Q: What is the target, and where does the binder sit?

A: It is an HPt domain-containing protein from Methylophaga, possibly just one domain of it. The site is mostly helical, with a short stretch of loop, and mixes leucines and methionines with small, polar and charged residues. All structures and changes in binding here are computed predictions, not measurements.

Q: The target sequence is: MERETTHALWDREGAYNRLLNDEALLQKMMQMFLDNVEKAMSVLESSRSQKDFVSIKAHAHKLKGSASAVGALRVVDDCIAIEEAANATDIERIESEMSLLKNDISDIQLTMTDYLNHNTT

The starting minibinder, 86 residues long, is: SKKELFKELIEVAKEVAKASGLSEEDKGIIVRFIRAPRADMIEKEIKEVAELLRKMAGSSLEDIMFDLAAKFIDIQKAAEARARAQ

Here is the predicted structure of the unmutated complex.
Amino acid sequence: MERETTHALWDREGAYNRLLNDEALLQKMMQMFLDNVEKAMSVLESSRSQKDFVSIKAHAHKLKGSASAVGALRVVDDCIAIEEAANATDIERIESEMSLLKNDISDIQLTMTDYLNHNTT
Amino acid sequence: SKKELFKELIEVAKEVAKASGLSEEDKGIIVRFIRAPRADMIEKEIKEVAELLRKMAGSSLEDIMFDLAAKFIDIQKAAEARARAQ
Repeated sequence: MERETTHALWDREGAYNRLLNDEALLQKMMQMFLDNVEKAMSVLESSRSQKDFVSIKAHAHKLKGSASAVGALRVVDDCIAIEEAANATDIERIESEMSLLKNDISDIQLTMTDYLNHNTT
Repeated sequence: SKKELFKELIEVAKEVAKASGLSEEDKGIIVRFIRAPRADMIEKEIKEVAELLRKMAGSSLEDIMFDLAAKFIDIQKAAEARARAQ
């Protein structure tokens, strides 16, 4: 049973508004998020396998920031849960929350890539 | 006062943008992002945002915006917690 959440996968309008309605900046930050997300996931997984809770928390916090900037709210929630689990040194919870994160990353990658393909030409 | 601290925060943002070699356009983007309507910050939080920015001299616009966004999420959650405790 998954953690209950009320957030949409992607709140584009909220991110757009927080970037003061600057579409070019939003798309630039989205592209940077997409370009870096696989590395972020790889570092987070390596930190998990080493049970390096300080590194897990630090990298979840950084991913939370970039996800927030582009409106990937479900990813933000996943990162918050991972930070909490790292603070509690709860490796089993970290594993389950990272599984949710992987699914939400896959979904946001498809959604944002589709958006960029339709709106940058 | 909070108003004076916020004015100082804006000046710090401008100084960091200049030290990072950012254009006037990019500096304006950072300033507008900081000024966007959000839950009220307490004085400690305003100072913390200023200190975060000072550590980012020389950073790209995107790195500055990502770190600010992460900090503002933490601030929003703290503001919500304070509101519930009242």

What happens with E62Q and I73Y, both in binder helix 4?

A: E62 forms a salt bridge with target K28 and touches M32, while I73 rests on target S68. The mutant is predicted to stabilize the complex and becomes the running best. Q62 keeps M32 and hydrogen-bonds to target N36, and Y73 spans target K64, S68 and V76. Either the hydrogen bond or the broader ring could be responsible.

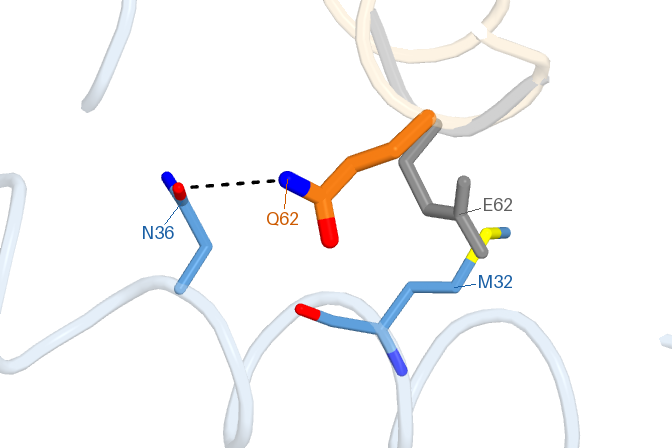
E62Q near target M32 and N36, with the old binder laid onto the new pose; the old side chain is gray, the new one orange and target residues blue. These views use one predicted model apiece and draw its polar contacts as dashes; the text goes by what most predictions agree on, which may be fewer bonds.

Q: How about F66M with Y73I, on the same helix?

A: F66 lies against target M29, M32, F33 and S66, and Y73 against K64, S68 and V76. The pair is predicted to be neutral, so the running best stands. M66 meets target N36, K62 and S66, while I73 loses V76. Gains and losses may balance.

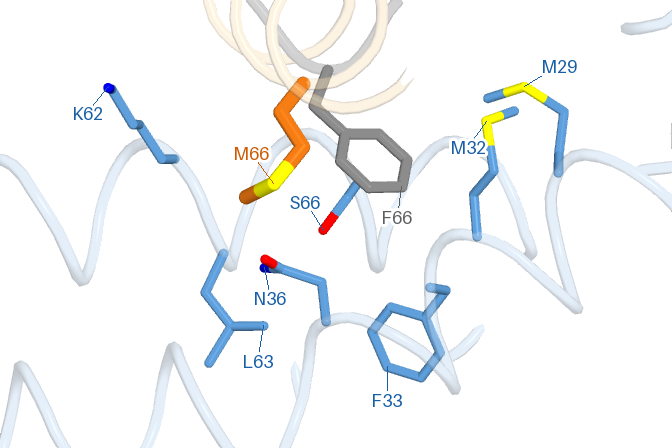
F66M among target M29, M32, F33, N36, K62, L63 and S66.

Q: What do I29V and A36S do in helix 2?

A: I29 touches target L25 and K28, and A36 touches target L20. Together the mutations are predicted to be advantageous, and both carry forward. V29 keeps L25, S36 hydrogen-bonds to the backbone of target R18, and binder F66 gains target N36 and K62. The binder may settle more comfortably, but neither mutation can take sole credit.

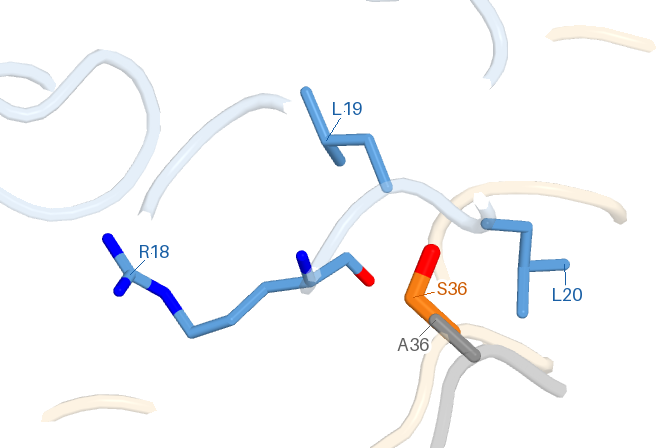
A36S beside target R18, L19 and L20.

Q: And A69L in helix 4?

A: Binder A69 sits against target G65. This mutant is expected to be a weaker binder, so alanine stays. L69 reaches target M29 and A69, but binder F33 loses its contact with target A69. A glycine lets helices approach closely, and leucine probably crowds that fit.

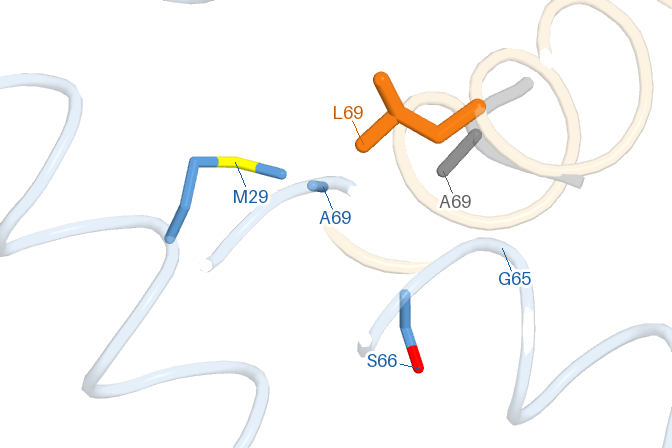
Binder A69L with target M29, G65, S66 and A69.

Q: What comes of F66T?

A: F66 now contacts target M32, F33, N36, K62 and S66. The mutation is predicted to stabilize the complex greatly and joins the running best. T66 touches only target K62, and binder Q62 moves its hydrogen bond from target N36 to the M32 backbone. The contacts alone don't explain so large a gain; perhaps the smaller, more polar residue relieves crowding beside polar neighbours.

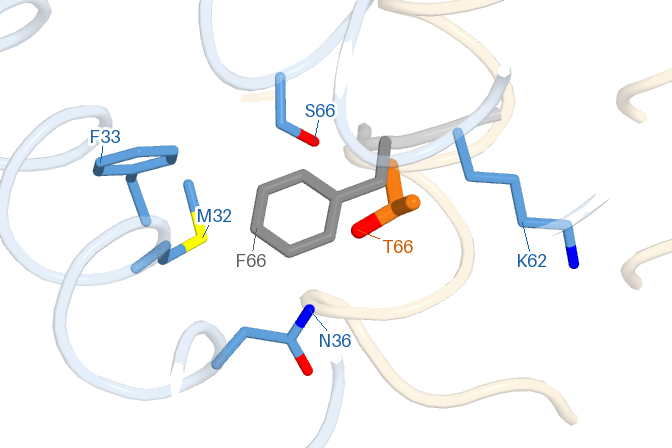
F66T with target M32, F33, N36, K62 and S66.

Q: What about D63G, also in helix 4?

A: D63 only grazes target K39. The change is predicted to be deleterious and is dropped. G63 has no lasting target contact, and binder P37 loses target R18. Glycine's flexibility may weaken the helix.

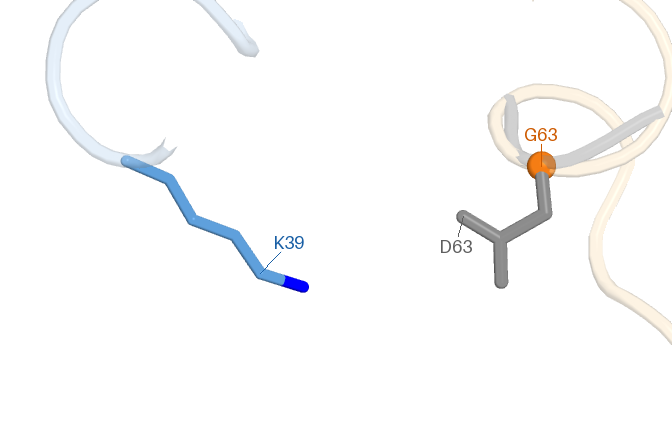
D63G near target K39.

Q: How does F33I in binder helix 2 fare?

A: Binder F33 nestles among target L19, M29 and A69. Isoleucine is predicted to be severely damaging, so phenylalanine remains. I33 touches target L25 and M29, giving up L19 and A69, and binder P37 loses target R18. The shorter, branched side chain probably cannot fill the hydrophobic space the ring occupies.

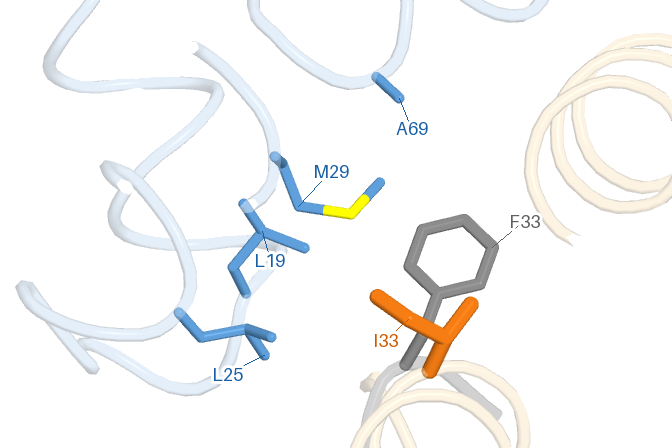
Binder F33I among target L19, L25, M29 and A69.

Q: And S36F together with T66Y?

A: In the running best, S36 rests on target L19 and T66 on target K62. The pair is predicted to destabilize the complex greatly, and neither is kept. F36 just brushes target L20, Y66 meets target N36 and S66, and binder P37 loses target R18. Excess bulk is a plausible cause, consistent with F66T, though the blame can't be divided.

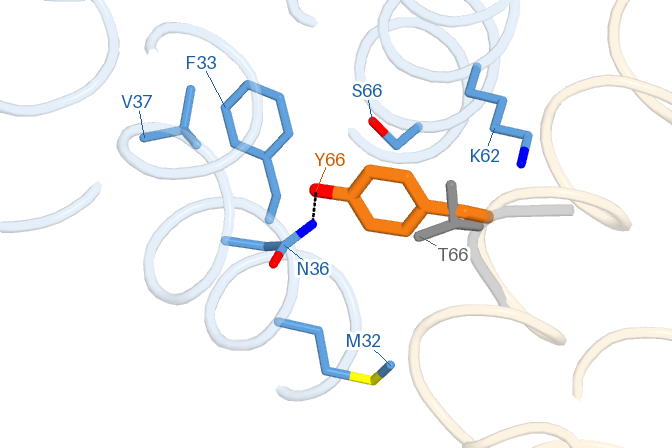
T66Y with target M32, F33, N36, V37, K62 and S66.

Q: What does R38E do in helix 2?

A: R38 makes only glancing contact with target R18. The charge reversal is predicted to be beneficial and enters the running best. E38 has no steady partner, binder P37 loses target R18 and L20, and binder D74 loses a contact with target H61. Those losses don't explain the gain, which may come from removing repulsion between the arginines.

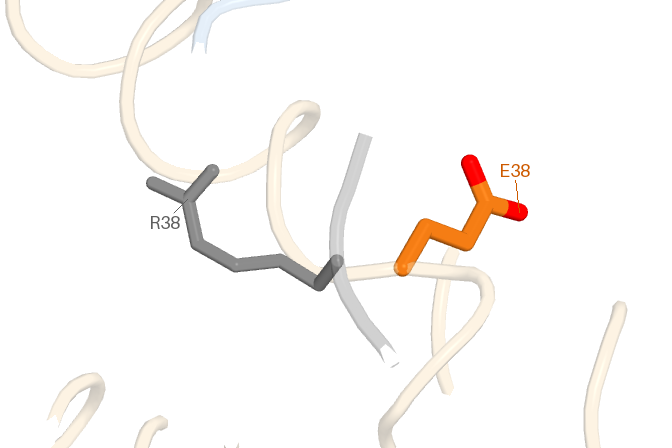
R38E, with the old binder laid onto the new pose and no target residue close enough to draw.

Q: How about L61M in helix 4?

A: L61 leans on target M32. Methionine is predicted to be tolerated, without benefit, so leucine stays. M61 touches the same residue, and binder D26 gains a salt bridge with target K28. These similarly sized hydrophobic side chains seem to do the same job.

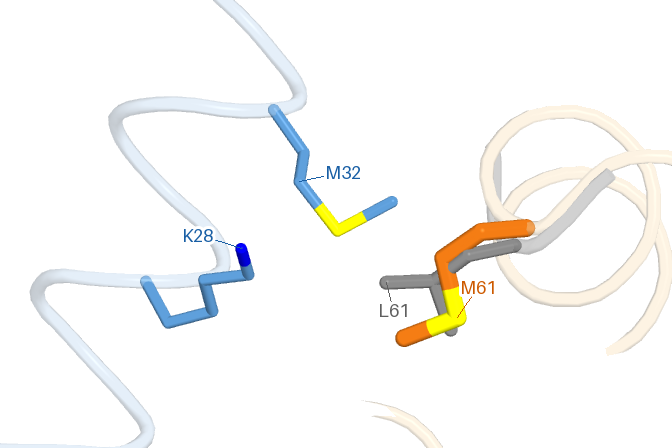
L61M near target K28 and M32.

Q: What happens with F33E and Y73L?

A: Binder F33 contacts target L19, M29 and A69, while Y73 covers target K64, S68 and V76. The mutant is expected to be a far weaker binder and is set aside. Its placement is too uncertain to describe new contacts. Burying a charge in the hydrophobic patch is the likely problem, though Y73L may contribute.

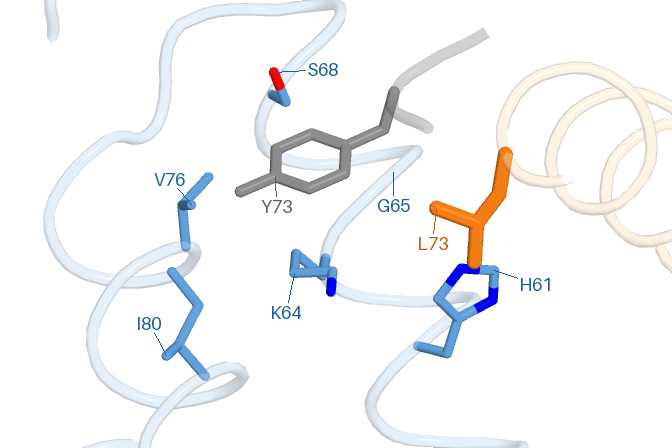
Y73L, with the mutant laid onto the earlier design's pose, near target H61, K64, G65, S68, V76 and I80.

Q: And M65F in helix 4?

A: M65 lies across target M29 and M32. The prediction is neutral, leaving the running best unchanged. F65 keeps both and adds target S66, which binder A69 also reaches, while binder D26 pairs with target K28. Methionine may already cover this patch adequately.

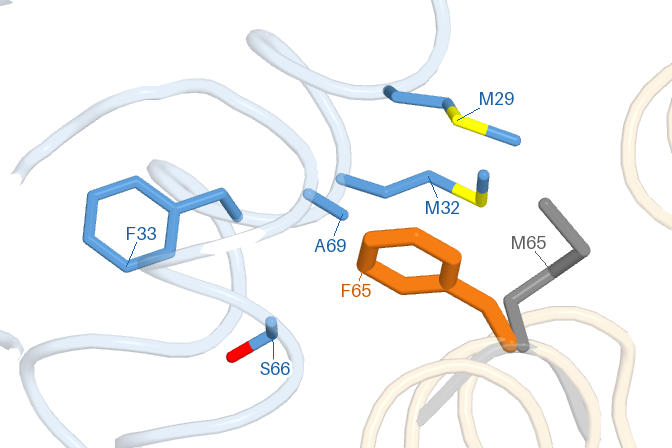
M65F among target M29, M32, F33, S66 and A69.

Q: What does Y73W change?

A: Y73 lies along target K64, S68 and V76. Tryptophan is predicted to leave the complex about as stable, and is not adopted. W73 holds those contacts and extends to target I80, but the extra surface apparently adds little.

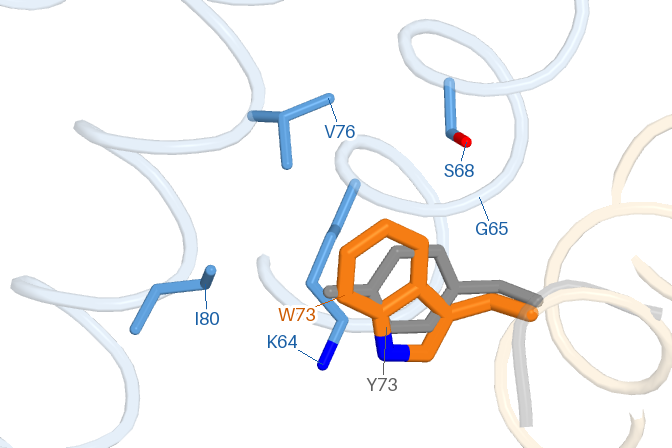
Y73W with target K64, G65, S68, V76 and I80.

Q: What about D63M?

A: D63 has just its faint contact with target K39. This mutation is predicted to be neutral, so aspartate stays. M63 makes no persistent target contact. Since helix-friendly methionine also removes the charge, glycine's penalty more likely comes from the backbone.

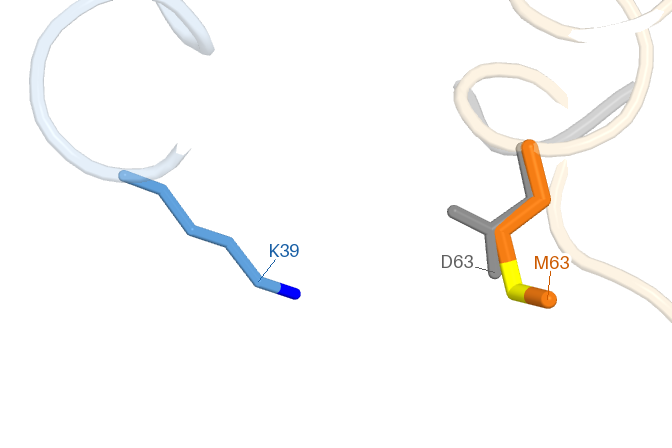
D63M near target K39.

Q: How do Q62E and Q76A fare in helix 4?

A: Q62 touches target M32 and N36, and Q76 skims target R18 and S68. The mutant is expected to bind about as well, and the running best holds. E62 keeps only N36, and A76 has no steady contact. Neither glutamine appears essential here.

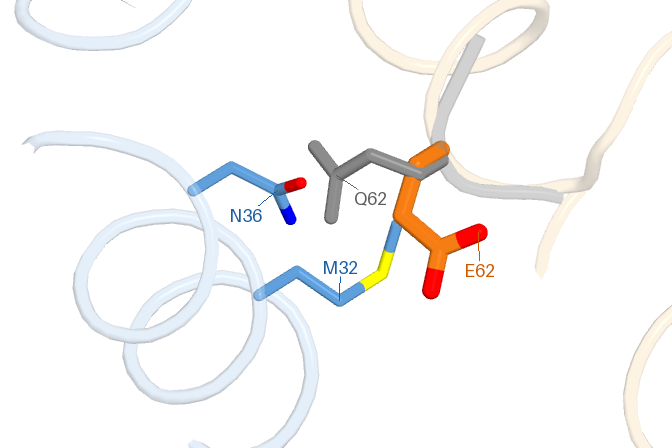
Q62E beside target M32 and N36.

Q: And S36A with Y73I?

A: S36 contacts target L19, and Y73 target K64, S68 and V76. Restoring both starting residues is predicted to be tolerated, with no gain, so neither change is kept. A36 retains L19, and I73 meets target K64, G65 and S68. This suggests that neither the serine hydroxyl nor the aromatic ring is required, although each arrives in a favorable pair.

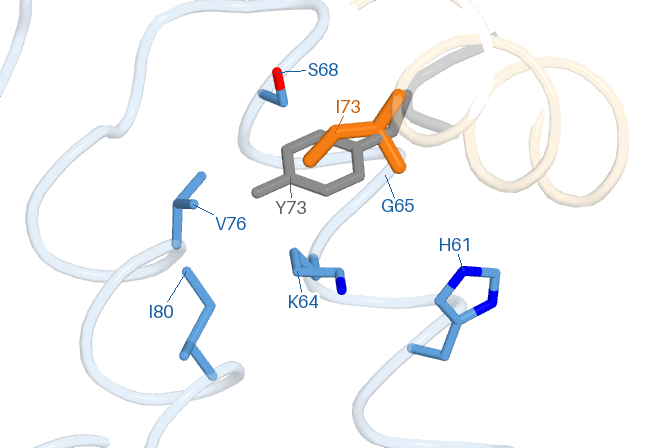
Y73I with target H61, K64, G65, S68, V76 and I80.

Q: Which design comes out best overall?

A: The one carrying I29V, A36S, R38E, E62Q, F66T and I73Y. It is expected to be a far stronger binder than the start, and its interface is modelled with confidence.

Its sequence is: SKKELFKELIEVAKEVAKASGLSEEDKGVIVRFIRSPEADMIEKEIKEVAELLRKMAGSSLQDIMTDLAAKFYDIQKAAEARARAQ

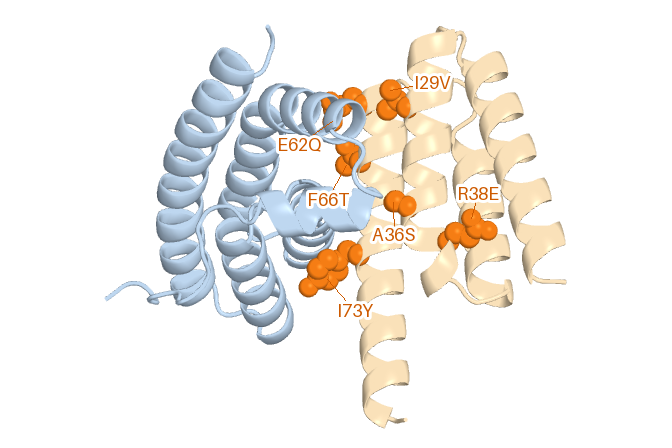
The whole final complex, with the target pale blue, the binder pale orange and side chains that differ from the start as orange spheres.

Q: So what does this target want from a binder?

A: The predictions favor a hydrophobic centre: phenylalanine at binder position 33 against target L19, M29 and A69, with nonpolar residues at 61 and 65 covering target M32 and M29. They favor small side chains nearby, threonine at binder 66 and alanine at 69, and probably serine or alanine at 36. Binder 73 accepts tyrosine, tryptophan or isoleucine along target K64 and S68, and 62 appears to accept glutamine or glutamate.

Around that centre, binder R32 and D67 form modelled salt bridges with target D22 and K62, and binder D74 hydrogen-bonds to target H61, though no mutant tests these. Glutamate is favored over arginine at binder 38. The predictions argue against a smaller or charged residue at binder 33, bulk at 66 or 69, and glycine within the helix at 63.